Fitting a helical minibinder to a tail fiber assembly protein

A tyrosine sits on a helix of the Escherichia tail fiber assembly protein, close to two phenylalanines. Together they form an aromatic patch with charged residues around it, and this is where a 93-residue minibinder is modelled to land. Every structure here is predicted, and every verdict on binding is computed from those structures rather than measured.

The target sequence is: MMKYLYVNNLAYPYELQSLYVEKGEWPEEKGVDIDEVIFREYFYDTPPEGKYRCVGEDGLPAWADIPPPTREEQIASAETKKQQLINQANEYINSKQWPGKAAIGRL

The starting binder is: SKKKKKKILKKIKKLVKVLIEIMKDGGKIEELKEALKEVMKVLDDYGDSDLKKEAKELVKKEYNEIVDGDNIEQAIHRVLFFLALLIRELRSQ

Modelled complex:
Amino acid sequence: MMKYLYVNNLAYPYELQSLYVEKGEWPEEKGVDIDEVIFREYFYDTPPEGKYRCVGEDGLPAWADIPPPTREEQIASAETKKQQLINQANEYINSKQWPGKAAIGRL
Amino acid sequence: SKKKKKKILKKIKKLVKVLIEIMKDGGKIEELKEALKEVMKVLDDYGDSDLKKEAKELVKKEYNEIVDGDNIEQAIHRVLFFLALLIRELRSQ
Repeated sequence: MMKYLYVNNLAYPYELQSLYVEKGEWPEEKGVDIDEVIFREYFYDTPPEGKYRCVGEDGLPAWADIPPPTREEQIASAETKKQQLINQANEYINSKQWPGKAAIGRL
Repeated sequence: SKKKKKKILKKIKKLVKVLIEIMKDGGKIEELKEALKEVMKVLDDYGDSDLKKEAKELVKKEYNEIVDGDNIEQAIHRVLFFLALLIRELRSQ
């Protein structure tokens, strides 16, 4: 059974410990050991709807509720989405070789 | 063969170090995408196994879905999880 050091909401395989140490990246914090089953559930499988992974009070992975966006976050997200839609529309127009002039503006 | 397995093992270990370095350097998405291409090349040479197939699907997913602003550290940790399992699989043969 492969084991992982879980710390700071990340999992570090002991199988790779020497490579992490070589790069100076093995965590120095005391964490908890988790196994393959726990890793697959919290890191690989799709989270339950409306949840994200966090560090539980026991130091193990846990599911937390995604908080609803604030009004400011909703506005910022809408502006980002607007720009994405503009970019998608421009790609579509270019792929259809739209006339470069005000064809839309005449009607 | 034992010689082919040792070659693949060395390549996987090299890629593990590349991925750790990308994470250490503040992680640029283009560096990650180049590393994922190299991981896929090594997986193409890896022997047939369910684990290899699962790893290839993850690498494809990460390569195609990761964008600026994403947490590439989490993506790298998922890839390293599978590379660790592949190393164990090779050593057990």

The binder's fourth helix crosses that patch, the target's Tyr44, Phe43 and Phe39, while its first helix lies along the target's Leu19 and Lys23. Each step makes substitutions in the working design, meaning the best one so far.

We begin with lysine 17 to leucine and glutamine 74 to leucine. Lys17, on the first helix, rests on target Leu19 and Lys23 and pairs with Glu22; Gln74, on the fourth, hydrogen-bonds to target Arg53. The pair versus the starting design: stronger predicted binding, so both stay. Leu17 lies against all three former partners, while Leu74 grazes target Phe43 and Arg53. Added nonpolar contact may help, though neither substitution can claim the credit.

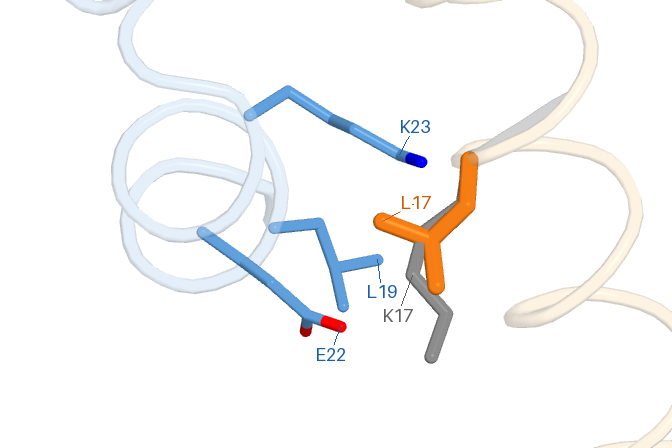
Lysine 17 to leucine beside target Leu19, Glu22 and Lys23, with the old side chain gray, the new one orange and the target blue. Throughout, dashed lines are the polar contacts of just the one model drawn; the description keeps to bonds found in a majority of the models.

Next come leucine 36 to arginine and phenylalanine 81 to methionine. Leu36, on the second helix, brushes target Trp98; Phe81, on the fourth, sits among target Tyr4, Glu36, Phe39 and Arg40. The takeaway: predicted binding holds steady, and neither is kept. The binder shifts, Arg36 finds no partner, and Met81 meets target Tyr4, Ala11, Phe39 and Phe43, perhaps trading one adequate fit for another.

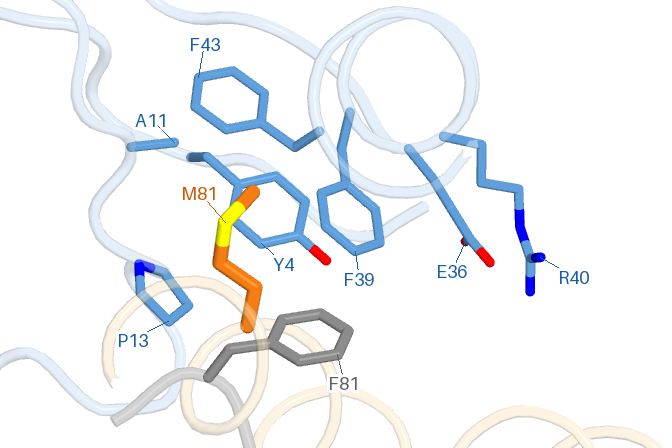
Phenylalanine 81 to methionine among target Tyr4, Ala11, Phe39 and Phe43.

Now take alanine 84 to methionine, where the fourth helix touches target Met2, Pro13, Glu15 and Leu16. When you put it in, predicted affinity rises sharply, and it joins the working design. Met84 keeps all those neighbors except Pro13, and salt bridges form from binder Lys24 to target Glu25 and binder Glu73 to target Arg53, although a few other contacts disappear. The longer side chain may seat the whole interface better.

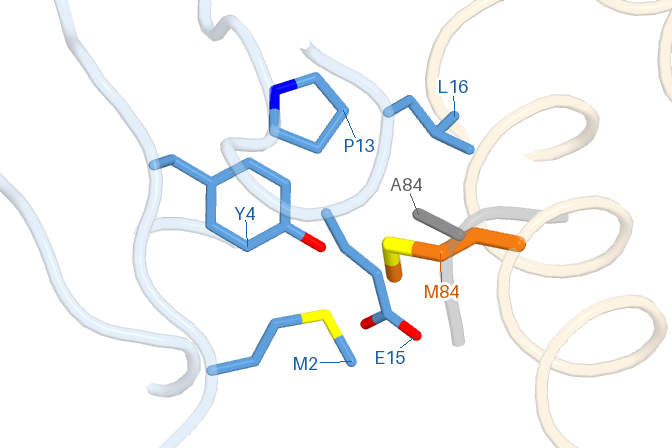
Alanine 84 to methionine near target Met2, Glu15 and Leu16.

One turn along, arginine 88 to alanine replaces a residue paired with target Glu15. This substitution should make binding weaker, so the arginine stays. Ala88 makes no lasting contact, which suggests the salt bridge is worth having.

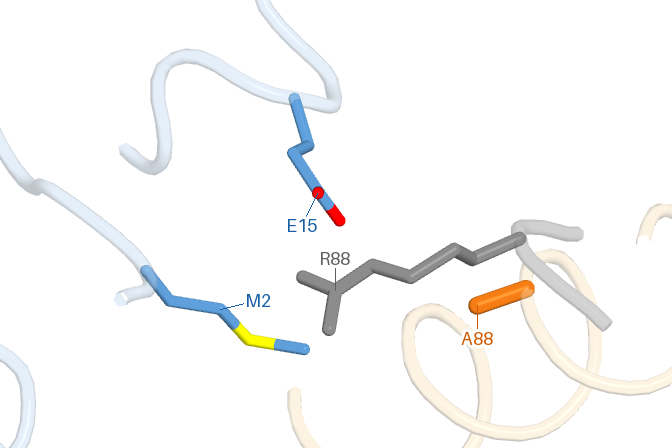
Arginine 88 to alanine with target Met2 and Glu15.

The following step combines glutamate 21 to lysine, leucine 36 to arginine and aspartate 70 to asparagine. Glu21, on the first helix, pairs with target Lys23; Leu36 and the loop residue Asp70 skim target Trp98 and Gln84, respectively. The trio seems strongly unfavorable to predicted binding and is dropped. None of the new residues holds a contact, and the binder moves. Repulsion between Lys21 and target Lys23 is a plausible cause, though it is not isolated.

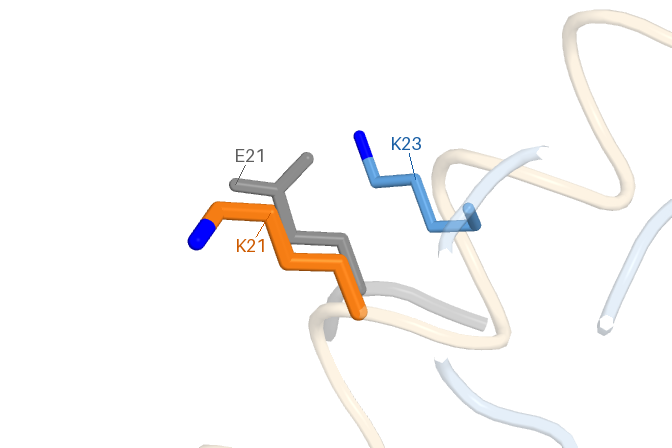
Glutamate 21 to lysine opposite target Lys23.

Lysine 24 to asparagine changes the first helix's partner for target Glu25. Asparagine versus the working design: weaker in the prediction, and not kept. Asn24 still hydrogen-bonds to Glu25, but the salt bridge is gone and the binder's Asp25 now lies near that glutamate. A positive charge probably suits this acidic corner better.

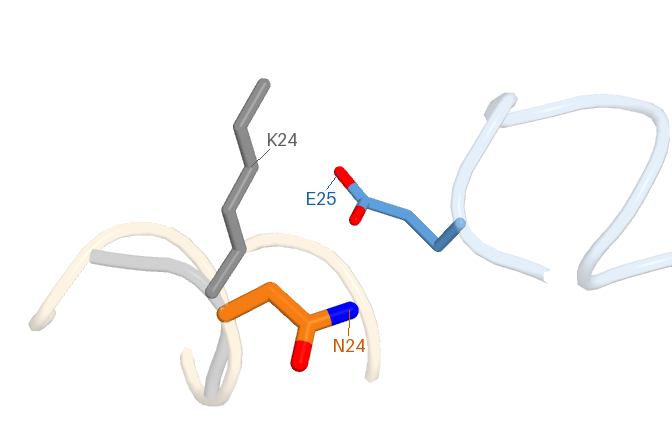
Lysine 24 to asparagine beside target Glu25.

Consider isoleucine 20 to phenylalanine, lysine 24 to histidine and arginine 78 to methionine. Ile20 nestles among target Leu19, Tyr20, Lys23 and Glu25, Lys24 pairs with that glutamate, and Arg78, on the fourth helix, lies against target Tyr44 and bonds to its backbone. The takeaway: predicted binding deteriorates badly, and all are discarded. No reliable arrangement emerges, so crowding by the phenylalanine and lost polar bonds remain guesses.

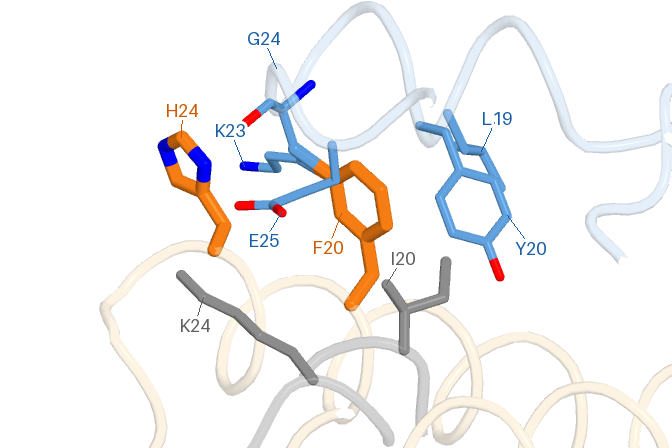
Isoleucine 20 to phenylalanine and lysine 24 to histidine, with target Leu19, Tyr20, Lys23 and Glu25.

Leucine 74 to arginine alters a residue that now rests on target Phe43, Tyr44 and Pro47. With arginine in place, computed affinity holds, and we keep leucine. Arg74 preserves that packing and hydrogen-bonds to the target backbone at Tyr42, Phe43 and Asp45, but approaching the positive Arg53 may cancel the gain.

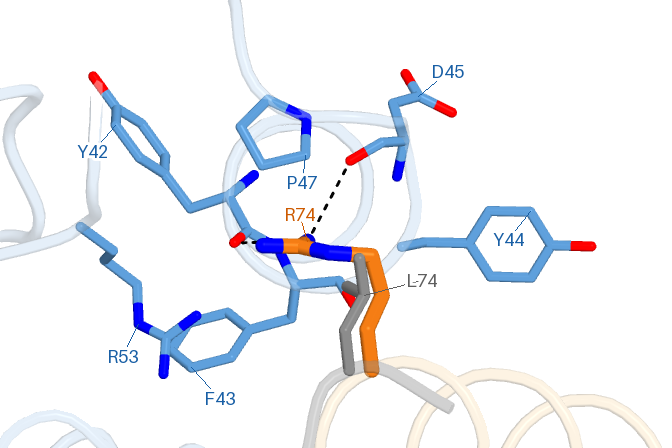
Leucine 74 to arginine among target Phe43, Tyr44, Pro47 and Arg53.

On the third helix, tyrosine 63 to phenylalanine removes the hydroxyl from a ring touching target Trp98. This should make binding no different, and it is not adopted. The Trp98 contact fades, as does the hydrogen bond from binder His77 to the backbone of target Ala11, so neither appears essential.

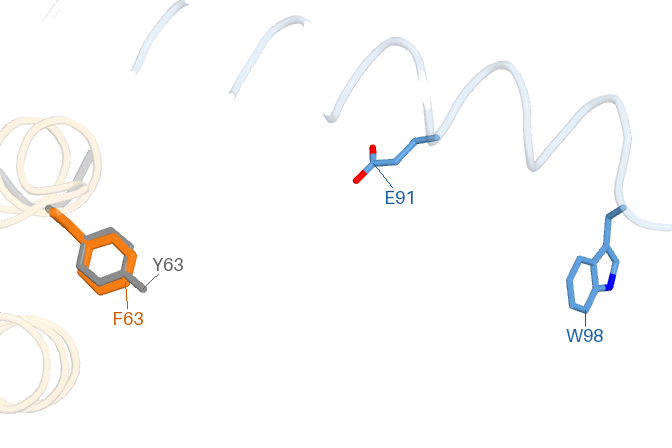
Tyrosine 63 to phenylalanine near target Glu91 and Trp98.

Leucine 74 to lysine returns us to target Phe43, Tyr44 and Pro47. In the model, lysine seems highly unfavorable to binding, so leucine remains. Lys74 touches only Pro47, and binder His77 loses its backbone bond. Since arginine is tolerated, charge alone is an unlikely explanation; losing both aromatic neighbors fits better.

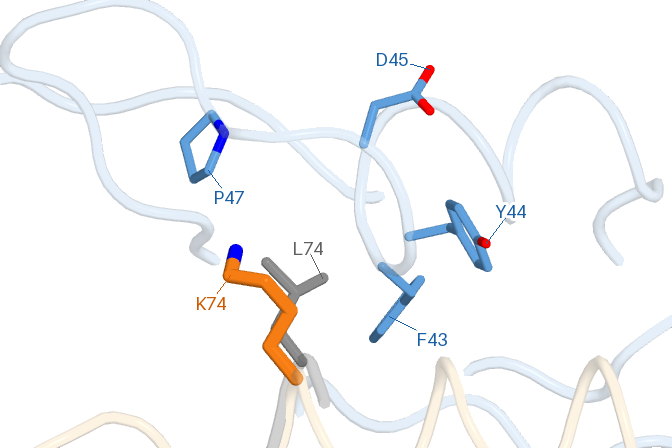
Leucine 74 to lysine with target Phe43, Tyr44 and Pro47.

Now we pair methionine 40 to phenylalanine with leucine 74 to tyrosine. Met40, on the second helix, touches target Trp98, while Leu74 has the same three partners. These versus the working design: equivalent as computed, and neither is retained. Phe40 loses its contact; Tyr74 covers target Phe43 and Pro47 and bonds to the Tyr42 backbone, apparently enough to stand in for leucine.

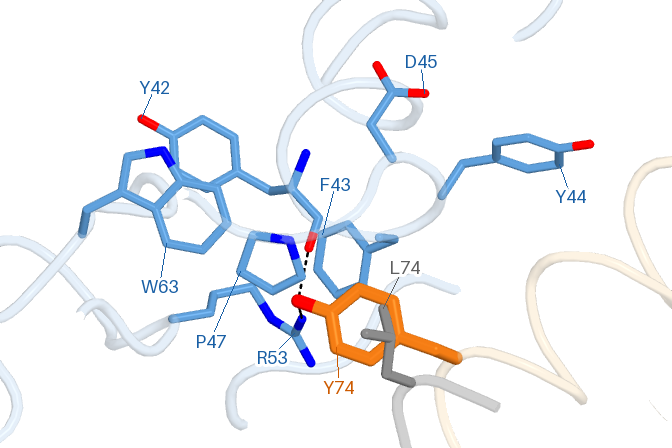
Leucine 74 to tyrosine beside target Tyr42, Phe43 and Pro47.

Then come leucine 36 to glutamine, aspartate 68 to leucine and glutamate 73 to aspartate. Leu36 grazes target Trp98, Asp68 sits unengaged in a loop, and Glu73, on the fourth helix, touches target Leu10 and pairs with Arg53. The takeaway: modelled binding deteriorates, and we leave them behind. Gln36 and Leu68 have no partners, while Asp73 keeps the salt bridge but loses Leu10. Shorter reach may matter, as may binder Phe82 parting from target Tyr44.

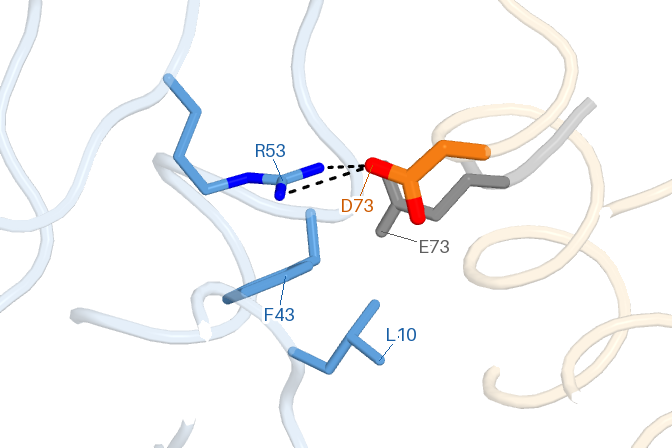
Glutamate 73 to aspartate with target Leu10, Phe43 and Arg53.

Another step makes leucine 36 to glutamate, leucine 58 to valine and leucine 80 to aspartate. All three touch the target lightly: Leu36 at Trp98, Leu58 from the third helix at Tyr44, and Leu80 from the fourth at Leu16 and Tyr20. When you put these in, predicted affinity falls steeply, so none survives. There is no dependable complex to inspect, but burying aspartate against a nonpolar surface could be costly.

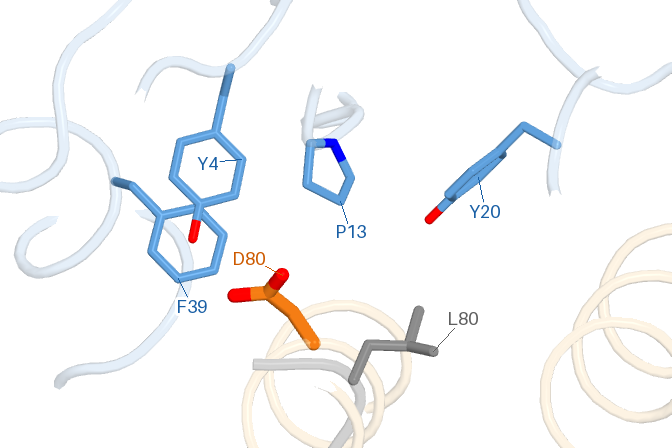
Leucine 80 to aspartate, overlaid on the earlier complex near target Tyr4, Pro13, Tyr20 and Phe39.

On the second helix we try lysine 33 to tyrosine and leucine 36 to phenylalanine. Lys33 pairs with target Glu91, and Leu36 skims target Trp98. Together they should make binding weaker, and they are set aside. Neither ring finds a steady contact and the binder shifts, possibly because the salt bridge is lost.

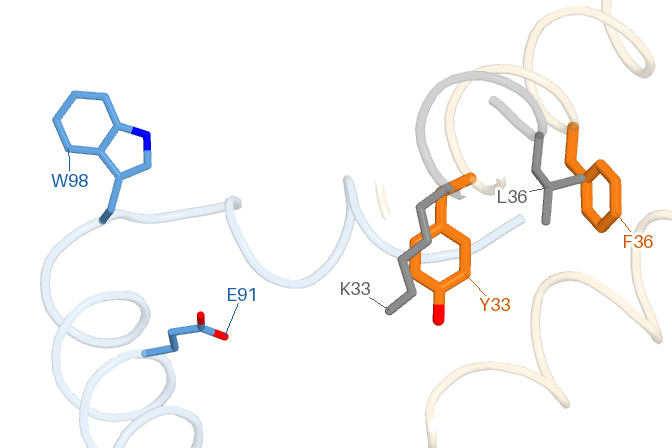
Lysine 33 to tyrosine and leucine 36 to phenylalanine near target Glu91 and Trp98.

Leucine 58 to asparagine and leucine 74 to alanine change two neighbors of target Tyr44, the second also touching Phe43 and Pro47. The combination seems very unfavorable to computed binding and is rejected. The binder moves, Asn58 holds nothing, and Ala74 only grazes target Leu10. Too little hydrophobic bulk probably remains over the aromatic patch.

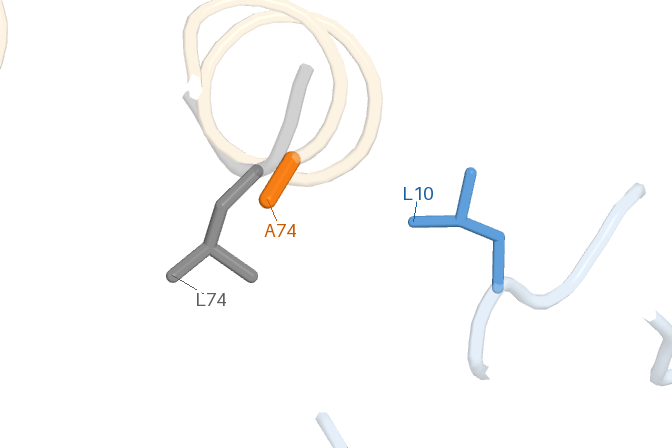
Leucine 74 to alanine near target Leu10, with the old binder overlaid on the new arrangement.

Glutamate 21 to aspartate shortens the partner of target Lys23. Aspartate versus the working design: predicted to be equivalent, so glutamate stays. The salt bridge persists, suggesting that charge matters more than length here.

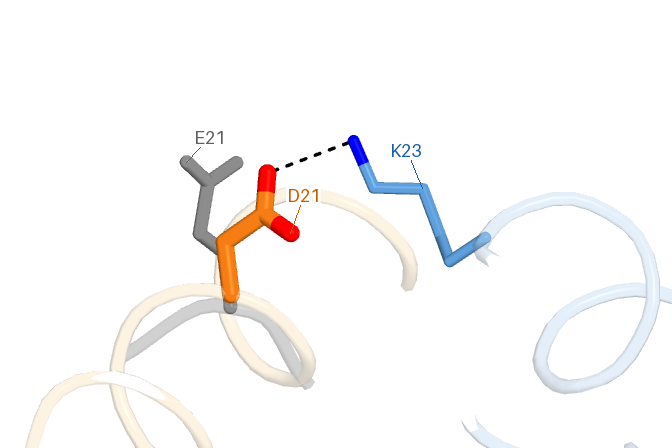
Glutamate 21 to aspartate opposite target Lys23.

Along the fourth helix come histidine 77 to tyrosine, phenylalanine 81 to tyrosine and methionine 84 to alanine. His77 bonds to the backbone of target Ala11 and touches Phe39 and Phe43; Phe81 now rests on target Phe39 and Tyr44; Met84 meets target Met2, Glu15 and Leu16. The takeaway: predicted binding improves, and all three carry forward. Tyr77 keeps the histidine's contacts and also packs against Ala11. Tyr81 adds target Met2, Glu36 and Arg40, hydrogen-bonding to the latter two, while Ala84 retains the methionine's neighbors. Tyrosines plausibly suit an aromatic patch with a polar rim, but the individual contributions cannot be separated.

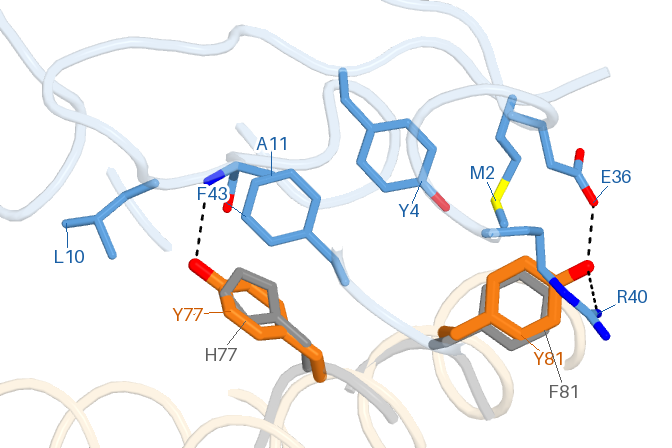
Histidine 77 to tyrosine and phenylalanine 81 to tyrosine among target Ala11, Glu36, Arg40 and Phe43.

Now take leucine 17 to lysine, glutamate 21 to aspartate and lysine 60 to glutamate. Leu17 lies on target Leu19, Glu22 and Lys23, Glu21 pairs with that lysine, and Lys60, on the third helix, has no target partner. With these in, expected affinity holds, and the working design stands. Lys17 regains its salt bridge to target Glu22, Asp21 keeps target Lys23, and Glu60 stays unengaged. Position 17 apparently accepts either leucine or lysine.

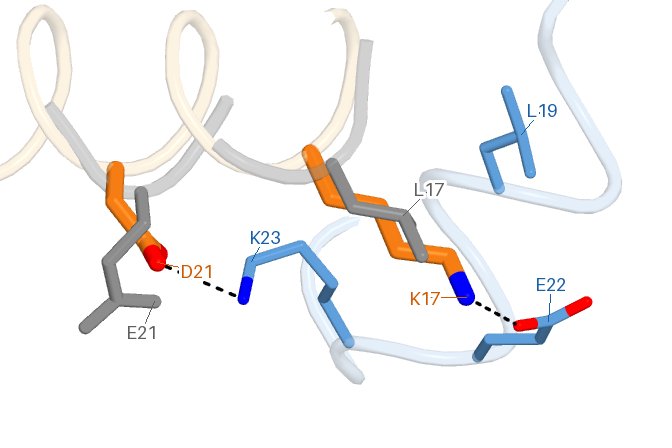
Leucine 17 to lysine and glutamate 21 to aspartate along target Leu19, Glu22 and Lys23.

The best design overall therefore carries four changes, Leu17, Leu74, Tyr77 and Tyr81. Its interface is confidently modelled, and it is predicted to bind far better than the start.

Its sequence is: SKKKKKKILKKIKKLVLVLIEIMKDGGKIEELKEALKEVMKVLDDYGDSDLKKEAKELVKKEYNEIVDGDNIELAIYRVLYFLALLIRELRSQ

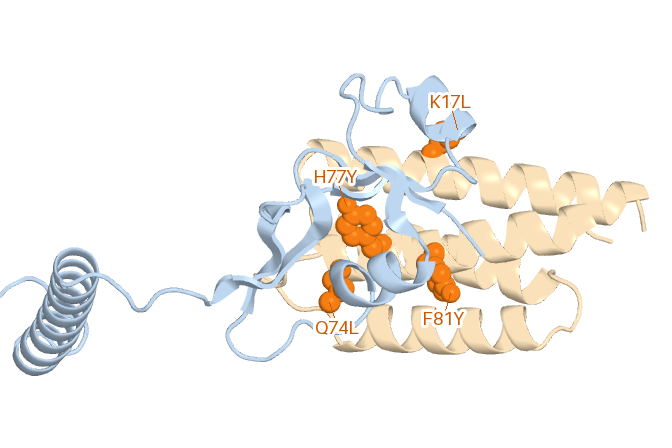
The whole final complex, with the target pale blue, the binder pale orange and the changed side chains as orange spheres.

So what does this target want? On the binder's fourth helix, the predictions favor tyrosines at 77 and 81 together, covering the aromatic patch and hydrogen-bonding around it. They favor a side chain at 74 that reaches target Phe43 or Tyr44, as leucine, arginine and tyrosine do, along with glutamate at 73 for target Arg53 and arginine at 88 for target Glu15. Methionine at 84 helps greatly on its own, though alanine serves alongside the tyrosines. On the first helix, they favor keeping isoleucine at 20, an acid at 21 facing target Lys23, and lysine at 24 facing target Glu25.

They argue against lysine at 74 and against removing the positive charges at 24 and 88. Less certainly, because these substitutions come in groups, they also disfavor a positive charge at 21, a bulky ring at 20, losing the lysine at 33, alanine at 74 and an acid at 80.